Editing an antibody against a DUF2750 protein

The target is a DUF2750 domain-containing protein from Paenibacillaceae. Its site combines a hydrophobic helix face, neighbouring strands, and loops that mix aromatic and polar residues.

The target sequence is: MFEECMDALGDNTRIYSLDESVRVIARLVFSFPFTNWGSIDWNSVERKIAIHDVDEIRKLDEFENENELLIIWDEMNLPVVESTLEKILNHFDDVEAVGFNTWIVNMEMNKLIEISHDGRITFGKYDGN

The starting binder is an antibody Fv: VH: QVQLQESGPGLVKPSETLSLTCTVSGFTILFYAFHWVRQAPGKGLEWLGVIQKLGKTNYNTPFTSRLTISVDTSKNQFSLKLSSVTAADTAVYYCAREDEYYFGHWGQGTLVTVSS VL: EIVLTQSPDFQSVTPKEKVTITCRASQSVGSYLHWYQQKPDQSPKLLIKHASTLESGIPSRFSGSGSGTDFTLTINSLEAEDAATYYCQQGYSDKSTFGQGTKLEIK

The predicted pose of the binder on its target:
């Protein structure tokens, strides 16, 4: 699953070290209103959109000026991966197949897509700082 | 699928440190809160403490001076250390995952006996 | 510390009878009160979450009610396999606590 995803995203994909990945995941959990049970508390997020198919994400202006995005999986011993929105969306099935929950987040960590294990996809903007 | 399993020595000498590990599978430990609960033979359940999703701990008041809960993210494990044990610390020790403020997933428990 | 006091401590009961176990909290816990069943040599098993929500796979003869400080677990038609110790637990506080337990035995 992970190896197939890396092949699909291509050679320009940056794979973080495990130490860097832990720091990024900690930053993710700090930056968004996570529950203690592995998901975003969406009731705490005012600016959110339910996504019913990938093409709805392509129409969002919110990532227009974002060069690279972080892919973060809720899966044992997987690194954080850096890629572009275009590559992620072109290979969305490969990306979501890797882990239990998946988050796609911008470098400032104020916009994210949560891909839930039950198939729900939600885009949200959040600034807890 | 979530699974929790306690491991560690079954016998600990008085005044030494009791050390246990809970191995979690199915999910990364970083996103969840995990608890330790114990039960002395013939007695009720006693909550010991929690390690939350960012590593913040909170301990039951009688144990604050003796209890340490920690995480090893590379092994997807969290641990309990209880120092200066006595016979009163003999119990079955459980690890549990928090789900919406209740404990939906429990390990099988491990008996630790404190004896010379 | 939030103290949970269960009543009774022990009850010997006849099959098919209705059993009621209470849990009183020393201060309000809202609906963050949960019930567990424990049989000898087994881990606790969640029965009721958030005062009244039945956990998946638990028989419908179990029910829970209450809010704030006073909570009740009911077994409407006791079965022999329900002989166990029952615990309430509050998750309202950052320091969770359990009731002292209620042991049910079959007459």

HC and LC denote its heavy and light chains, numbered sequentially rather than by an antibody scheme. Every structure and binding change here is a computational prediction, not an observation.

At the start, the modelled contacts come from the HC rather than the LC. In CDR-H1, HC F31 nestles among hydrophobic target residues and HC Y32 hydrogen-bonds to target D74. CDR-H2 meets the helix and the loop after it, while CDR-H3 rests against target W37.

Round one makes the edit HC Q52->K in CDR-H2, which is predicted to improve binding. The glutamine only grazes target N36, whereas the lysine lies against it, although HC L54 loses contact with target A26. The longer side chain probably reaches this loop more easily. We carry the lysine forward.

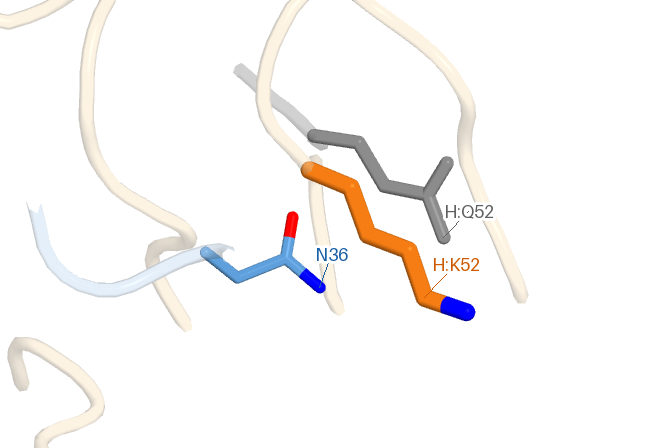
HC Q52->K beside target N36, with the old side chain in gray, the new one in orange and the target in blue. Each close-up shows one of several predicted models, with close polar atoms joined by dashes; only those that persist from model to model count as bonds in the text.

Round two tries HC K52->T, a far poorer predicted binder than the best design so far. Where lysine rests on target N36, the threonine variant cannot be placed reliably. Since glutamine and lysine are both long and flexible, a short, branched side chain may lack the necessary reach.

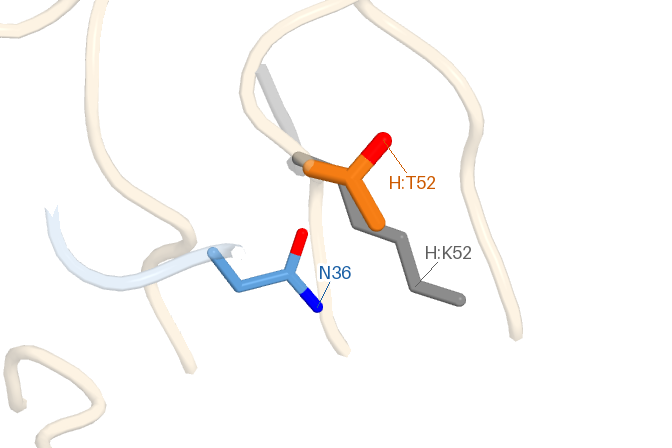
HC K52->T beside target N36.

In round three, HC E98->W in CDR-H3 is predicted to be tolerated, with little net change. Both side chains merely brush target N36 and W37. HC K53 gains a backbone hydrogen bond to target N36 while HC T28 loses one to target D74, perhaps an even trade. The glutamate stays.

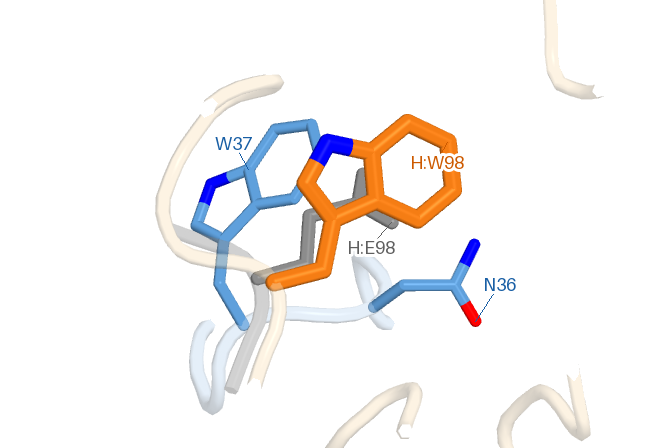
HC E98->W near target N36 and W37.

Round four brings HC Y101->S, which is predicted to impair binding. The tyrosine leans on target W37, and the serine variant has no dependable bound model. Serine keeps a hydroxyl but lacks the ring, suggesting that the tryptophan favors a broad partner. We keep the tyrosine.

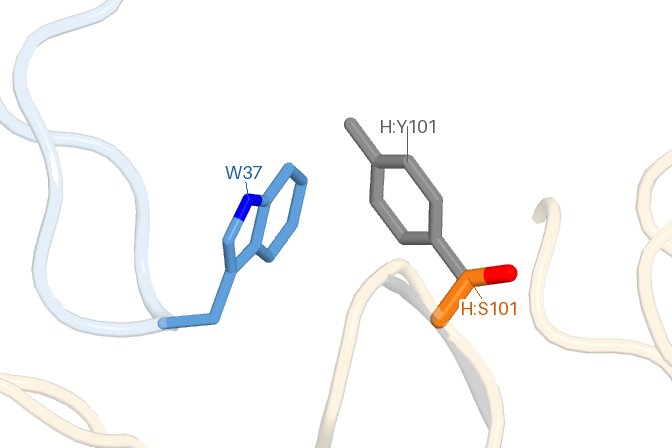
HC Y101->S beside target W37.

In round five, HC K53->F in CDR-H2 is predicted to diminish binding. The lysine lies along target V29, F34 and T35 and hydrogen-bonds to the backbone of that F34. A rigid ring may fit badly where helix meets loop, though the variant's placement is too uncertain to tell. The edit is dropped.

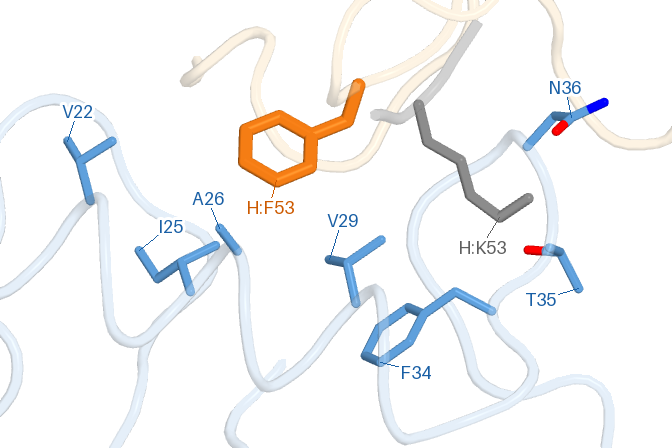
HC K53->F among target residues including V29, F34, T35 and N36.

Round six tries HC K53->P, which scores about level with the best design so far. Proline exchanges the lysine's contacts for packing against target N36. HC L54 regains target A26 and HC E98 meets target N36, but HC T28 loses its hydrogen bonds to target D74 and E75. A positive charge therefore seems dispensable here, but with no clear gain, the lysine stays.

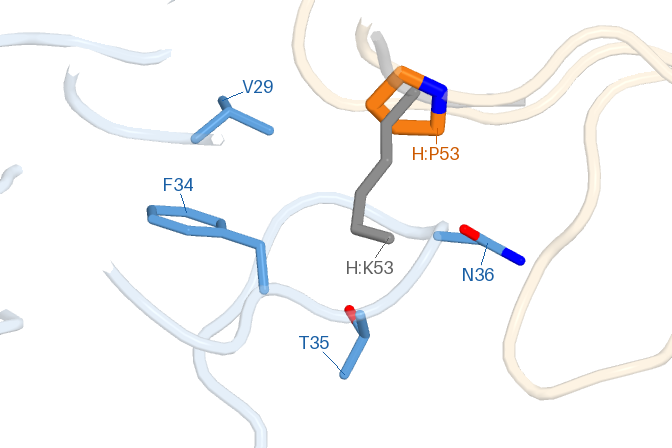
HC K53->P with target V29, F34, T35 and N36.

In round seven, HC L54->S is predicted to be severely damaging. Leucine covers target V29 and F30 on the helix, and the serine variant yields no trustworthy arrangement. A small polar group presumably cannot cover that greasy patch, so we retain the leucine.

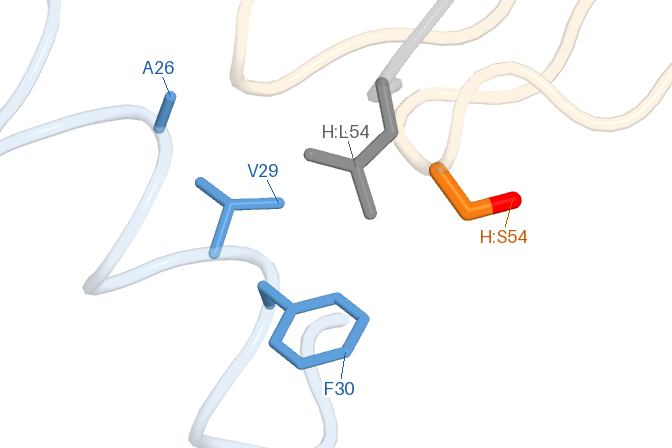
HC L54->S facing target A26, V29 and F30.

Round eight combines HC F27->Y with HC Y101->H, and the pair is predicted to boost binding. In CDR-H1, the phenylalanine only skims target D74, E75 and M76, while the new tyrosine settles against target F100. In CDR-H3, histidine keeps a ring against target W37. HC G26 also gains a backbone-to-backbone hydrogen bond with target M76, and HC L54 recovers target A26. This round cannot divide the credit, and both edits go forward.

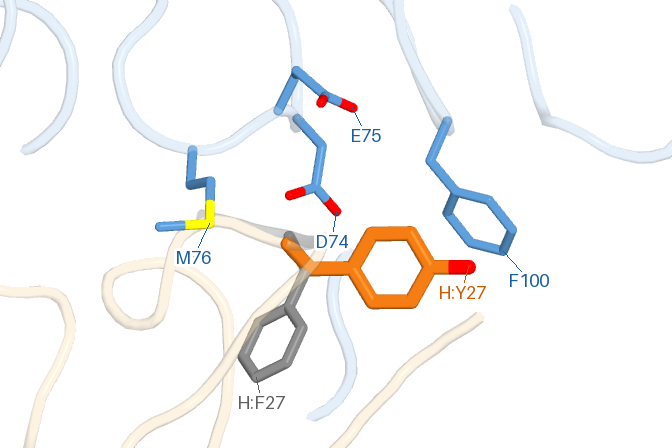
HC F27->Y with target D74, E75, M76 and F100.

Round nine pairs HC Y27->F with HC L30->V and gives a much poorer predicted binder. The ring at HC 27 leaves target F100, though valine still touches target I25 as leucine does. The HC G26 hydrogen bond disappears, as do the contacts of HC K53 with target N36 and HC L54 with target A26. The shorter, branched valine may shift CDR-H1, but it is not tested alone. Neither edit is kept.

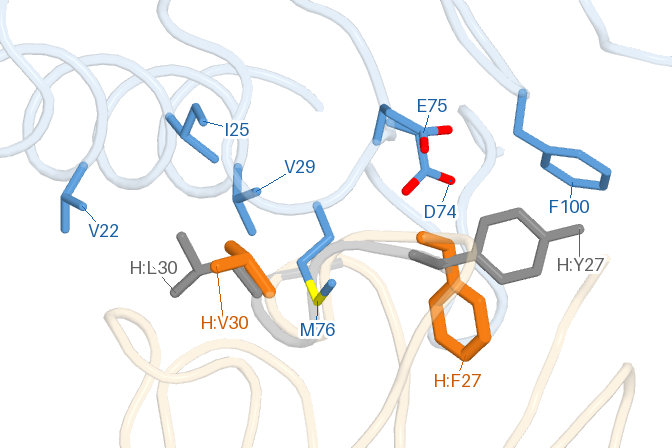
HC L30->V and HC Y27->F among target residues including I25, D74, M76 and F100.

In round ten, HC Y27->F and HC D99->E together are predicted to be tolerated, without a gain. Contact with target F100, the HC G26 bond and HC K53's packing on target N36 vanish again, while either acid at HC 99 scarcely reaches target W37. This points toward valine as the trouble in round nine, unless glutamate is compensating here. The best design so far is unchanged.

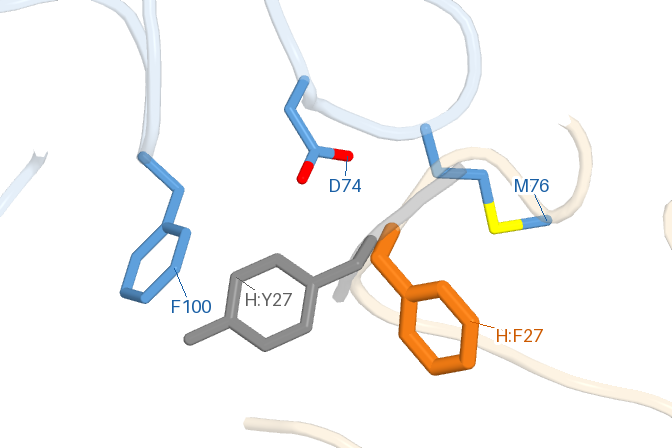
HC Y27->F with target D74, M76 and F100.

Round eleven makes HC T28->F in CDR-H1, which is predicted to be advantageous. Threonine hydrogen-bonds to the backbone of target E75. Phenylalanine gives that up and presses against target I25 and M76, while its own backbone keeps the bond to target D74. Covering these hydrophobic side chains apparently outweighs the lost polar contact. The phenylalanine is carried forward.

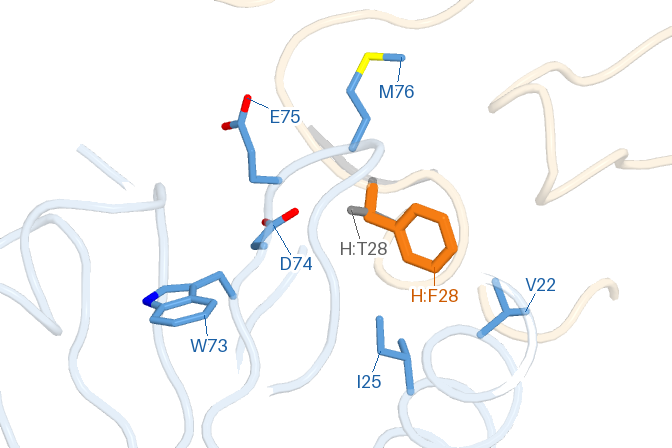
HC T28->F among target residues including I25, D74, E75 and M76.

In round twelve, HC K53->L is predicted to impair binding sharply. Leucine keeps target V29, F34 and N36 but loses target T35 and the backbone hydrogen bond to target N36. HC G26 and F28 both let go of target M76, although HC E98 now touches and hydrogen-bonds to target N36. With phenylalanine also harmful and proline tolerated, hydrophobic bulk seems a likelier problem than lost charge. The lysine remains.

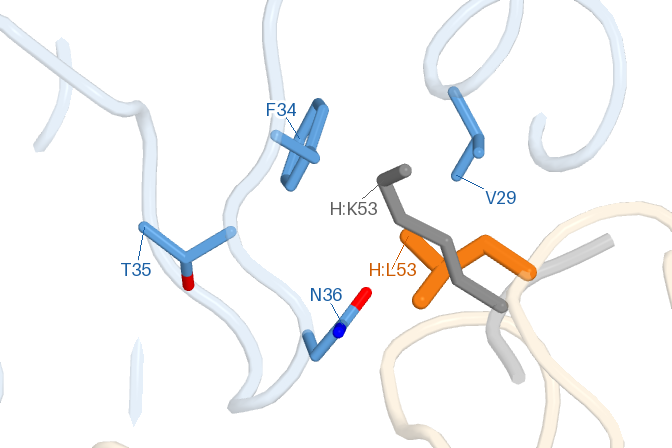
HC K53->L with target V29, F34, T35 and N36.

Round thirteen combines HC F28->M with HC Y32->W, giving a comparable predicted binder. Methionine retains target I25 and the backbone bond to target D74, but not target M76. Tryptophan preserves the tyrosine's contacts with target W37 and G38 and still hydrogen-bonds to target D74, while its packing shifts from that aspartate to target F100. The HC G26 bond and HC K53's packing on target N36 are lost. The edits may each be neutral or may cancel, and neither is adopted.

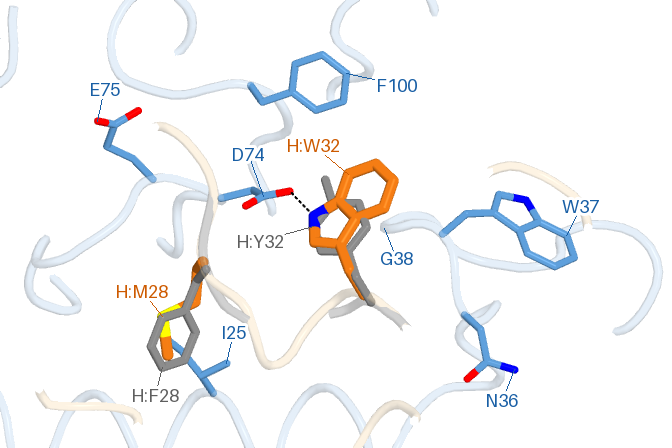
HC F28->M and HC Y32->W among target residues including I25, W37, G38, D74 and F100.

In round fourteen, HC Y27->F alone scores below the best design so far. By now the tyrosine only brushes target D74 and M76, and phenylalanine does little more. Yet removing the hydroxyl costs both the HC G26 bond and the HC F28 contact with target M76. Tyrosine may therefore act indirectly, by positioning its neighbours, and we keep it.

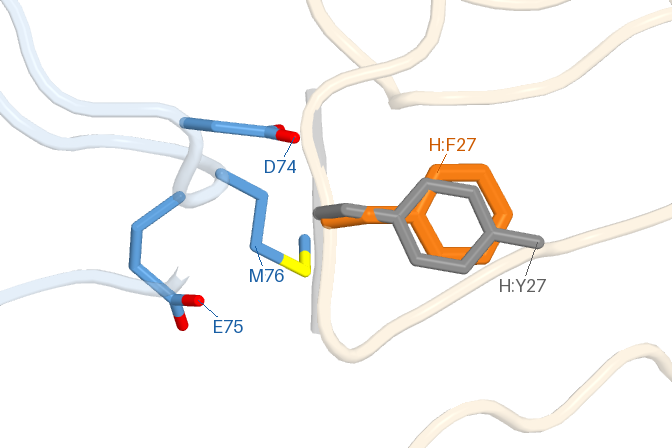
HC Y27->F near target D74, E75 and M76.

Round fifteen tries HC F31->D, which is predicted to diminish binding greatly. The phenylalanine sits among target I25, V29, F34, D74 and W103, with its backbone bonded to that of target G38. The aspartate variant cannot be positioned with confidence. It would probably leave a hydrophobic hollow unfilled and bring negative charge close to target D74. The edit is discarded.

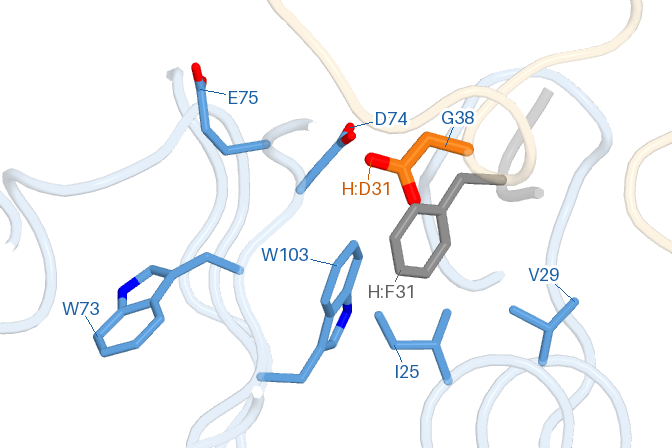
HC F31->D laid onto the earlier design's pose, among target residues including I25, V29, G38, D74 and W103.

The best design overall carries HC F27->Y, T28->F, Q52->K and Y101->H, with the LC unchanged, and is a far better predicted binder than the start.

Its sequence is: VH: QVQLQESGPGLVKPSETLSLTCTVSGYFILFYAFHWVRQAPGKGLEWLGVIKKLGKTNYNTPFTSRLTISVDTSKNQFSLKLSSVTAADTAVYYCAREDEHYFGHWGQGTLVTVSS VL: EIVLTQSPDFQSVTPKEKVTITCRASQSVGSYLHWYQQKPDQSPKLLIKHASTLESGIPSRFSGSGSGTDFTLTINSLEAEDAATYYCQQGYSDKSTFGQGTKLEIK

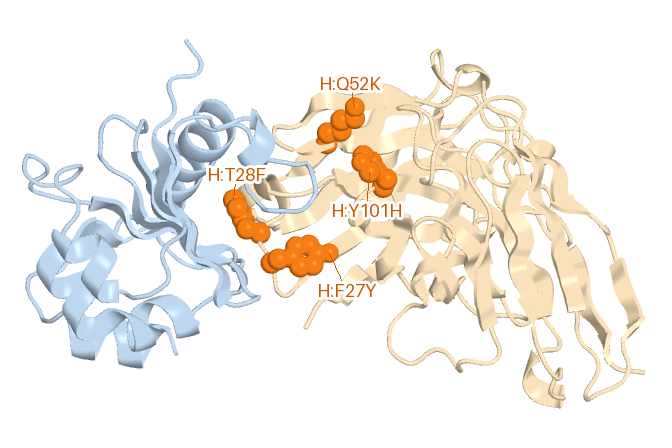
The whole final complex, with the target in pale blue, the binder in pale orange and side chains that differ from the start as orange spheres.

So what does this target want? Along its helix, the predictions favor substantial hydrophobic side chains: phenylalanine at HC 31, leucine at HC 54, and phenylalanine at HC 28, bridging target I25 and M76 with apparent support from HC Y27. Around its loop at N36 and W37, they favor lysine's reach at HC 52, lysine or possibly proline at HC 53, a ring at HC 101, and an aromatic residue at HC 32 that can hydrogen-bond to target D74. Backbone hydrogen bonds from HC 26, 28, 31, 33 and 53 complete the modelled interface.

The predictions disfavor small polar residues at HC 52, 54 and 101, bulky hydrophobic ones at HC 53, an acid at HC 31 and, less certainly, valine at HC 30.